Scientist: What is the target?

Colleague: RecX from Bacteroidales, possibly a single domain of it. RecX proteins regulate the recombinase RecA.

Scientist: Here is the target sequence: MTNRPPRKPISPTAALNKAAALCARSEQASGDIYAKLTGWGLTTEEADGVMKQLISENYLNDERYARAYCRDKMRFNGWGRIKVAFMLKSKGIGKSHIEAVLAEVNEEEYIATLRRLLQAKWRDVRGKEPMQARASMMRFAASRGFEPNVFYPVIDEVMGGDSDA

And the starting minibinder, of 74 residues: DESFATLAELIYIAKFSLEEFGKMDEKEKPMLIEFLRTLKADLREAYKNEDEENKEIIEKLFKIAEELIKMLKQ

Backbone model:
């Protein structure tokens, strides 16, 4: 026996139109749309039907979503590959889609973004004891999701370039 | 600057990286081991100032970092 909160039932057709409108405004992860469909009151069978139609009409495409997400987060949030991958996995995006999208990342632009971020971070921490400043820069780069094999050389470059001046 | 929540995120990102990206050449392993040891030191410092619930979580994070270091030395 379940005692649901009162809410107006939504038909599968109305849910389809509502979900399609969301997808037309911006890319959507399939898992996010599925959660909305069930939250609007669709049964599992109804939600599956709506999902199949959204995919067949190309409103939903998880690889397209992942590509847009990666581009947005790297450009506007300065995230590295690991954090993008971590967040995409948490959104239910398949590993093969994540790997394909990350393989498209331009390495020179990736490192240039990291360098800019670390140059700004160095200005904040260079008054500290040098090993303490280095540790702070490592934690910052890692928290943005950059790989140690990528950020260690860039940190050394940024810290070494200033001390040569 | 290094809140307990930040250290937890760093440990789980490192774990995710090793589990999902998999490969690591021999010259890269020492860098990641050093990073994990730095995080362990920060966890020890955070441990001193936390309540019992958070101390238990820090102990789990410390153990994860140790397991990752063991994996990298293997």
């Amino acid at each position: 026996m379940t005692n649901r909160p009162p809410r107006k039932p939504i038909s599968p057709t109305a849910a389809l139109n509502k979900a399609a409108a969301l997808c037309a405004r911006s890319e959507q992860a399939s898992g996010d749309i599925y959660a909305k469909l069930t939250g609007w009151g669709l049964t599992t069978e109804e939600a599956d039907g709506v999902m199949k139609q959204l995919i067949s009409e190309n409103y939903l495409n998880d690889e397209r979503y992942a590509r847009a997400y990666c581009r947005d987060k790297m450009r506007f949030n300065g995230w590295g590959r690991i954090k993008v991958a971590f967040m995409l996995k948490s959104k239910g995006i398949g590993k093969s889609h994540i790997e394909a999208v990350l393989a498209e990342v331009n390495e020179e632009e990736y490192i240039a973004t990291l360098r800019r971020l670390l140059q700004a971070k160095w200005r904040d921490v260079r008054g500290k004891e040098p090993m303490q400043a280095r540790a702070s820069m490592m934690r910052f780069a890692a928290s943005r999701g950059f790989e140690p094999n990528v950020f260690y050389p860039v940190i050394d470059e940024v810290m070494g370039g200033d001390s040569d001046a | 600057d290094e809140s307990f929540a930040t250290l937890a995120e760093l440990i789980y990102i490192a774990k995710f990286s090793l589990e999902e990206f998999g490969k690591m050449d021999e010259k890269e392993k020492p860098m990641l081991i050093e990073f994990l040891r730095t995080l362990k030191a920060d966890l020890r410092e955070a441990y001193k100032n936390e309540d019992e619930e958070n101390k238990e979580i820090i102990e789990k994070l410390f153990k994860i970092a140790e397991e990752l270091i063991k994996m990298l030395k293997q």

What is the site like?

Colleague: It spans helices around target residues 82–102 and 138–152, mixing hydrophobic and charged side chains. All structures and binding effects here are computed estimates, untested by experiment.

Scientist: Does the binder mutant with D1E, E2R, E9Q and F35V gain or lose affinity?

Colleague: It is predicted to lose affinity. The mutations alter the N-terminal loop, remove a charge from helix 1 and a ring from helix 2. Neither design docks convincingly, so contacts cannot explain the loss.

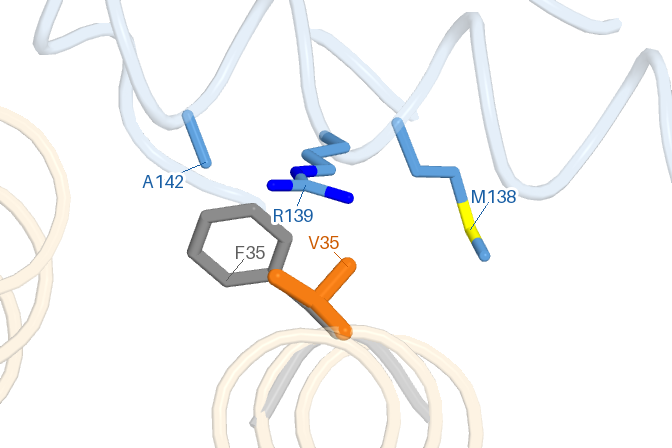
F35V near target M138, R139 and A142, with the old binder laid onto the new pose; old side chains are gray, new ones orange and target residues blue. Each close-up shows one of several predicted models, with close polar atoms joined by dashes; the text goes by what most predictions agree on, which may be fewer bonds.

Scientist: How does the L10D, F21L, L32I, F35W mutant compare with the parent sequence, our best so far?

Colleague: It is predicted to bind more weakly. It puts a charge in helix 1 and reshapes hydrophobic residues in the following loop and helix 2, but its placement remains uncertain.

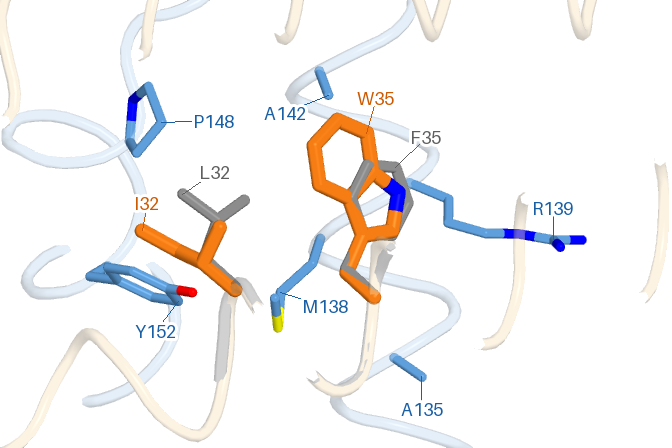
F35W and L32I near target M138, P148 and Y152, with the old binder laid onto the new pose.

Scientist: Classify the effect of F21H with F35D: increased, decreased or unchanged binding?

Colleague: Decreased, by prediction. Making both phenylalanines polar may remove useful hydrophobic surface, though there is no reliable pose to check.

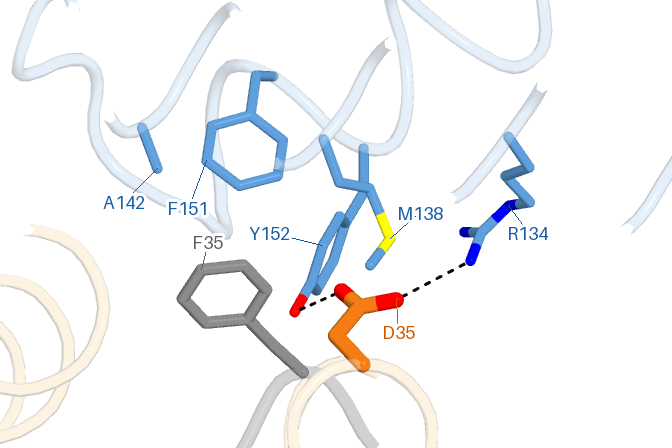
F35D near target M138, F151 and Y152.

Scientist: Does E28D gain or lose affinity?

Colleague: Neither; predicted affinity is about the same. This helix 2 side chain shortens but keeps its charge, and docking stays unresolved.

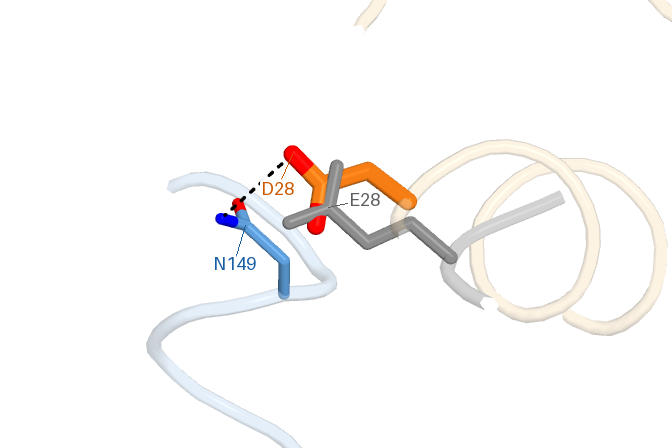
E28D near target N149.

Scientist: Describe how L32M binds.

Colleague: More tightly, in the model. A credible pose appears, with M32 in helix 2 resting against target P148. Unbranched, flexible methionine may fit the proline ring better than leucine. This mutant becomes the parent sequence.

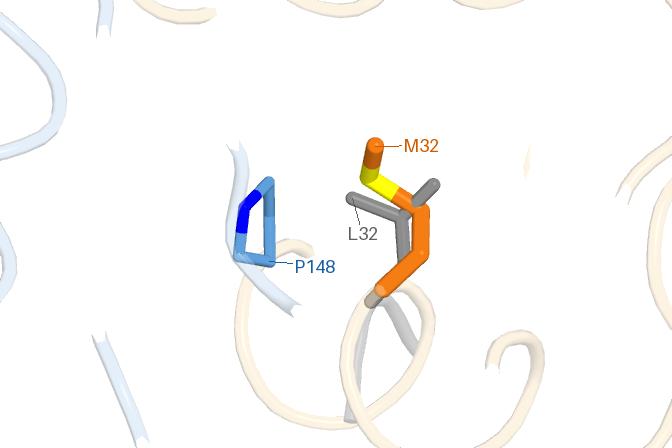
L32M beside target P148.

Scientist: How would you classify E2Q, F16L, E20D and E34G together?

Colleague: Predicted binding is greatly decreased, and the pose becomes unreliable. In the parent sequence, binder E2, E20 and E34 form salt bridges with target R139, K89 and R134 respectively, while binder F16 lies against A85, F86 and K89. Any of these mutations could be responsible.

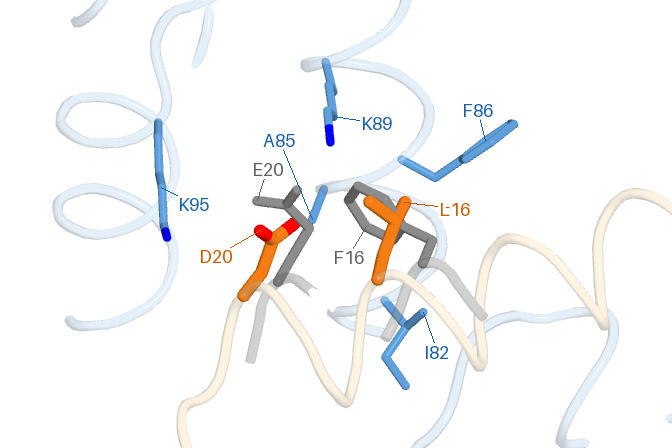
F16L and E20D near target A85, F86, K89 and K95.

Scientist: Does L10V with I13L gain or lose affinity?

Colleague: It gains a great deal, by prediction. In helix 1, the smaller V10 keeps target A142 and S143 but gives up R139. L13 keeps I82 and also reaches F86 and S143, while binder M31 leaves P148. The pair may seat the helix more snugly, though their contributions cannot be separated. Both carry forward.

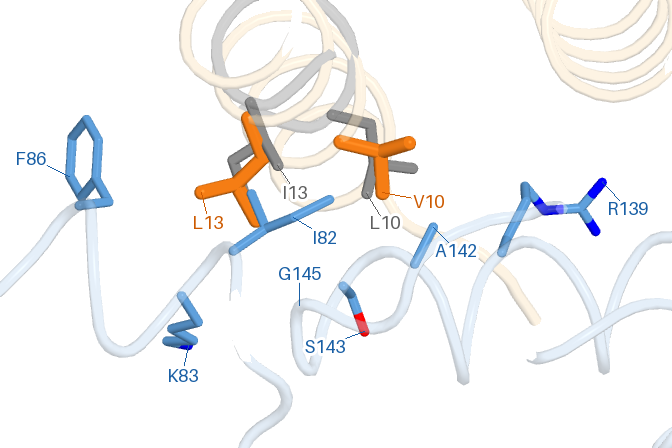
I13L and L10V among target I82, F86, A142 and S143.

Scientist: How does E9S compare with the parent sequence?

Colleague: Predicted binding is much the same. Serine gives up the salt bridge to target K83, while binder L7 picks up R139. The bridge may be worth little, or the new contact may offset it. E9 stays.

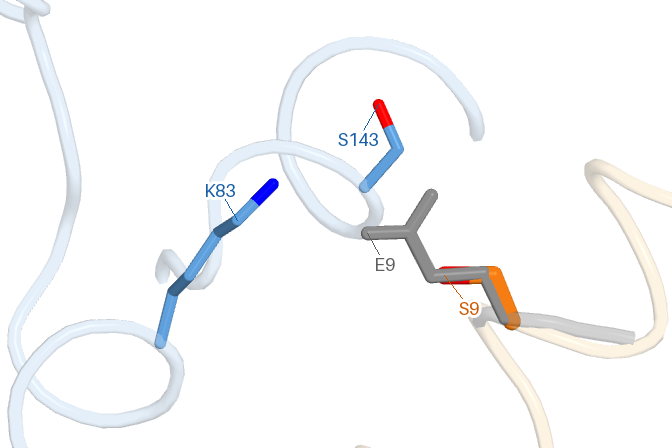
E9S near target K83 and S143.

Scientist: Classify F16H.

Colleague: Sharply decreased binding is predicted. Phenylalanine covers target A85, F86 and K89; histidine keeps only F86. Binder L13 gains K83, and T38 loses M138. A smaller, polar ring probably suits this greasy patch poorly.

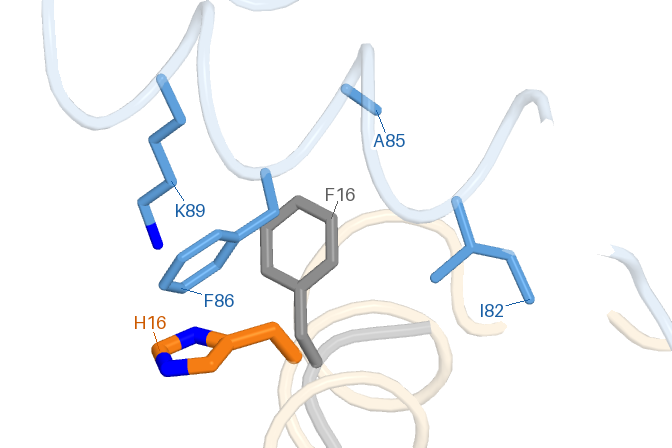
F16H near target A85, F86 and K89.

Scientist: Is affinity gained or lost with T6P?

Colleague: Lost, according to the prediction. Threonine only grazes target S143, and proline makes no lasting contact. Lacking a backbone NH, proline may disturb helix 1.

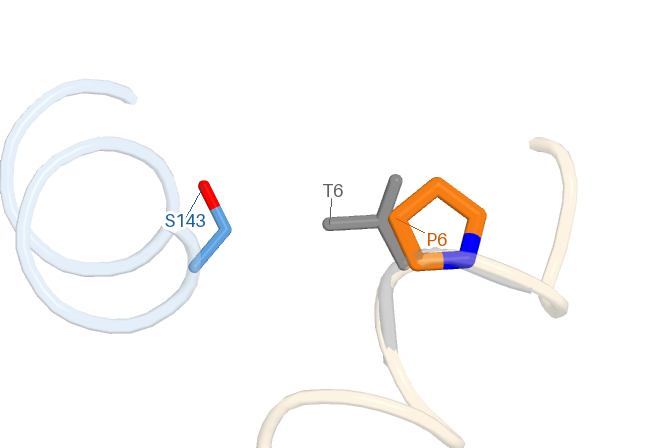
T6P near target S143.

Scientist: Describe the binding of E20Q with E34R.

Colleague: It is predicted to be far weaker. Q20 still hydrogen-bonds to the backbone of target K95, but its salt bridge with K89 becomes a hydrogen bond. R34 leans on Y152, which E34 only brushes, yet brings positive charge close to target R134. Binder F21 also loses L102. Poorer charge matching is plausible, with neither mutation isolated.

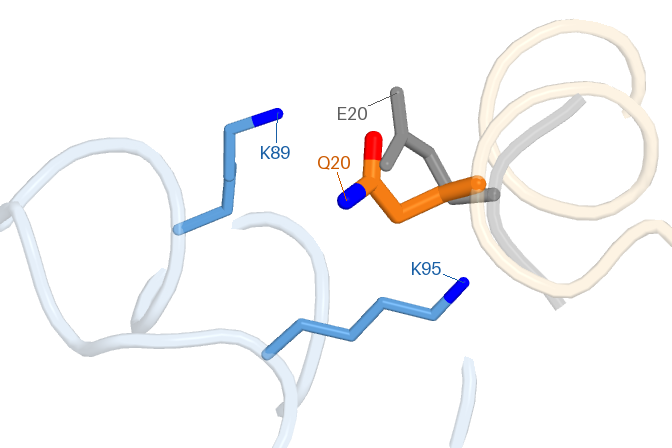
E20Q beside target K89 and K95.

Scientist: Classify S3M, T6Q, M31S and T38L together.

Colleague: Increased, in the prediction. In helix 1, previously unengaged position 3 now lies against target R139, as does L7. Q6 trades a glancing touch on S143 for packing and a hydrogen bond with R139. Arginine suits both, having an aliphatic stem and a polar tip.

In helix 2, S31 adds target P148 to N149 and Y152, and L38 keeps M138. Binder E2 loses its R139 salt bridge, D42 its packing there, and E28 its hydrogen bond to N149. The group shares the credit and becomes the parent sequence.

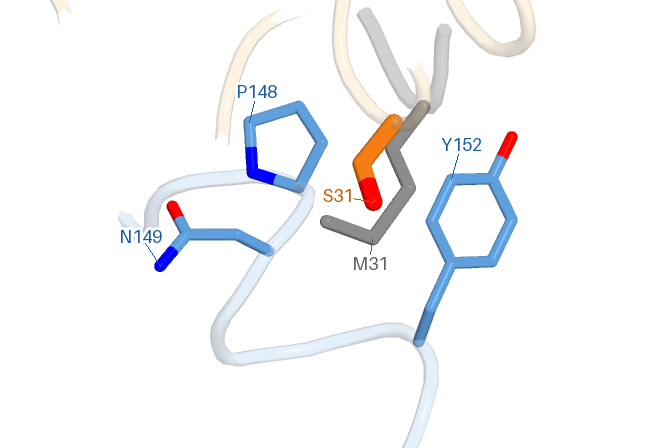
M31S beside target P148, N149 and Y152.

Scientist: Does V10I gain or lose affinity?

Colleague: Neither, as modelled. Isoleucine keeps target A142 and S143 and extends to R139, but an extra contact need not be a benefit. V10 stays.

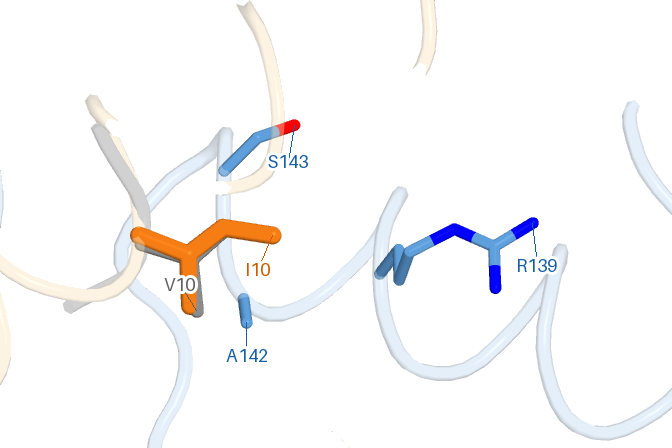
V10I beside target R139, A142 and S143.

Scientist: How does K27Y bind relative to the parent sequence?

Colleague: Much more weakly, by prediction. The helix 2 lysine has no stable target contact, and tyrosine merely skims N149. The contacts do not explain so large a loss.

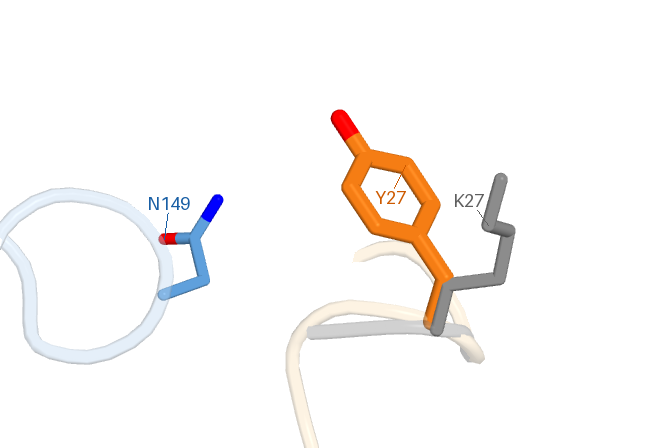
K27Y near target N149.

Scientist: Classify F16Y with G22D.

Colleague: Predicted binding is strongly decreased. Y16 retains target A85, F86 and K89 and adds a hydrogen bond to the A85 backbone. Loop position 22 stays off the target. The hydroxyl may be costly to bury, or the loop may need glycine's flexibility; this mutant cannot say which.

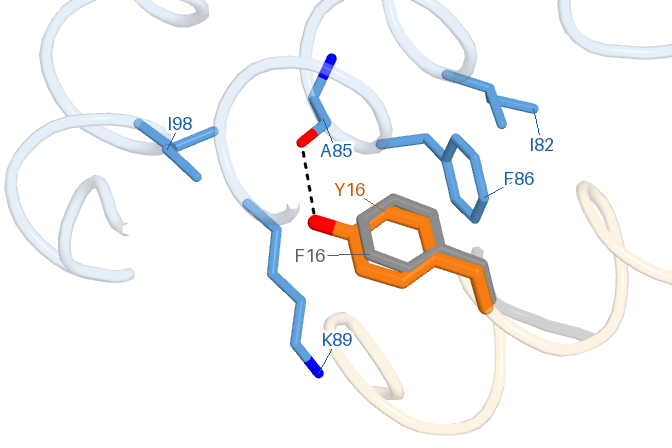
F16Y near target A85, F86 and K89.

Scientist: Does L39F gain or lose affinity?

Colleague: It is predicted to lose heavily. Leucine in helix 2 just brushes target R139, and with phenylalanine no dependable pose remains. The ring may crowd the interface or the binder's own core.

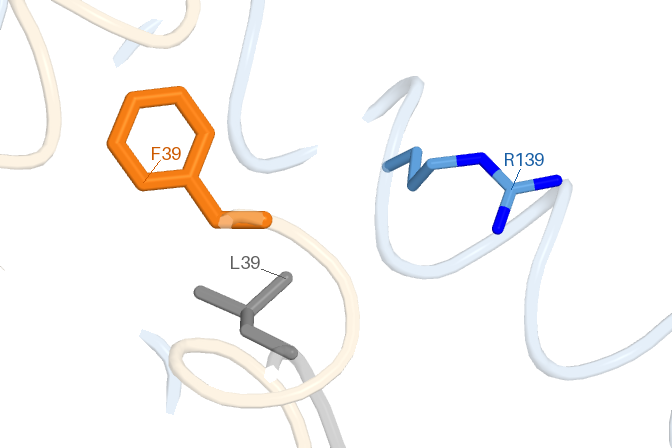
L39F near target R139.

Scientist: Describe how V10I with F16Y binds.

Colleague: More weakly than the parent sequence, in the model. I10 again adds target R139, and Y16 again bonds to the A85 backbone while keeping its packing. Since V10I alone is neutral, suspicion falls on tyrosine. As with histidine, a polar ring seems unwelcome here.

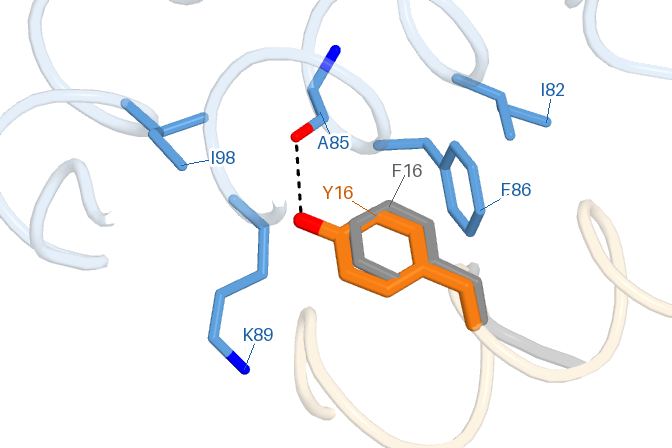
F16Y beside target I82, A85, F86 and K89.

Scientist: Which design is best overall?

Colleague: The one carrying S3M, T6Q, L10V, I13L, M31S, L32M and T38L. It has a confidently modelled interface and far better predicted binding than the start: DEMFAQLAEVIYLAKFSLEEFGKMDEKEKPSMIEFLRLLKADLREAYKNEDEENKEIIEKLFKIAEELIKMLKQ

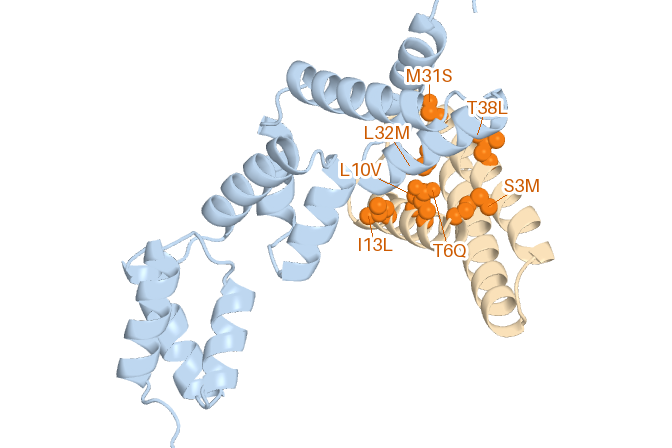
The final complex, target pale blue and binder pale orange, with side chains that differ from the start as orange spheres.

Scientist: What does this target want from a binder?

Colleague: The predictions favor two helices presenting hydrophobic side chains. On helix 1, that means valine or isoleucine at 10 against target A142 and S143, leucine at 13 against I82 and F86, and phenylalanine at 16 over A85, F86 and K89. Loop residue F21 covers target A85 and L102.

On helix 2, they favor methionine at 32 against target P148. Binder F35 sits among M138, A142, P148, F151 and Y152, and every mutant replacing it fares worse, though always with other mutations. Favored as a group are M3 and Q6 at target R139, a small S31 by P148, and L38 on M138.

Acidic residues complement the target's positive charges, with binder E20 pairing with K89 and D42 with R139, although the bridge from E9 looks dispensable. The predictions argue against polar rings at 16, proline at 6, tyrosine at 27, phenylalanine at 39, and replacing E20 and E34 together with neutral and positive residues.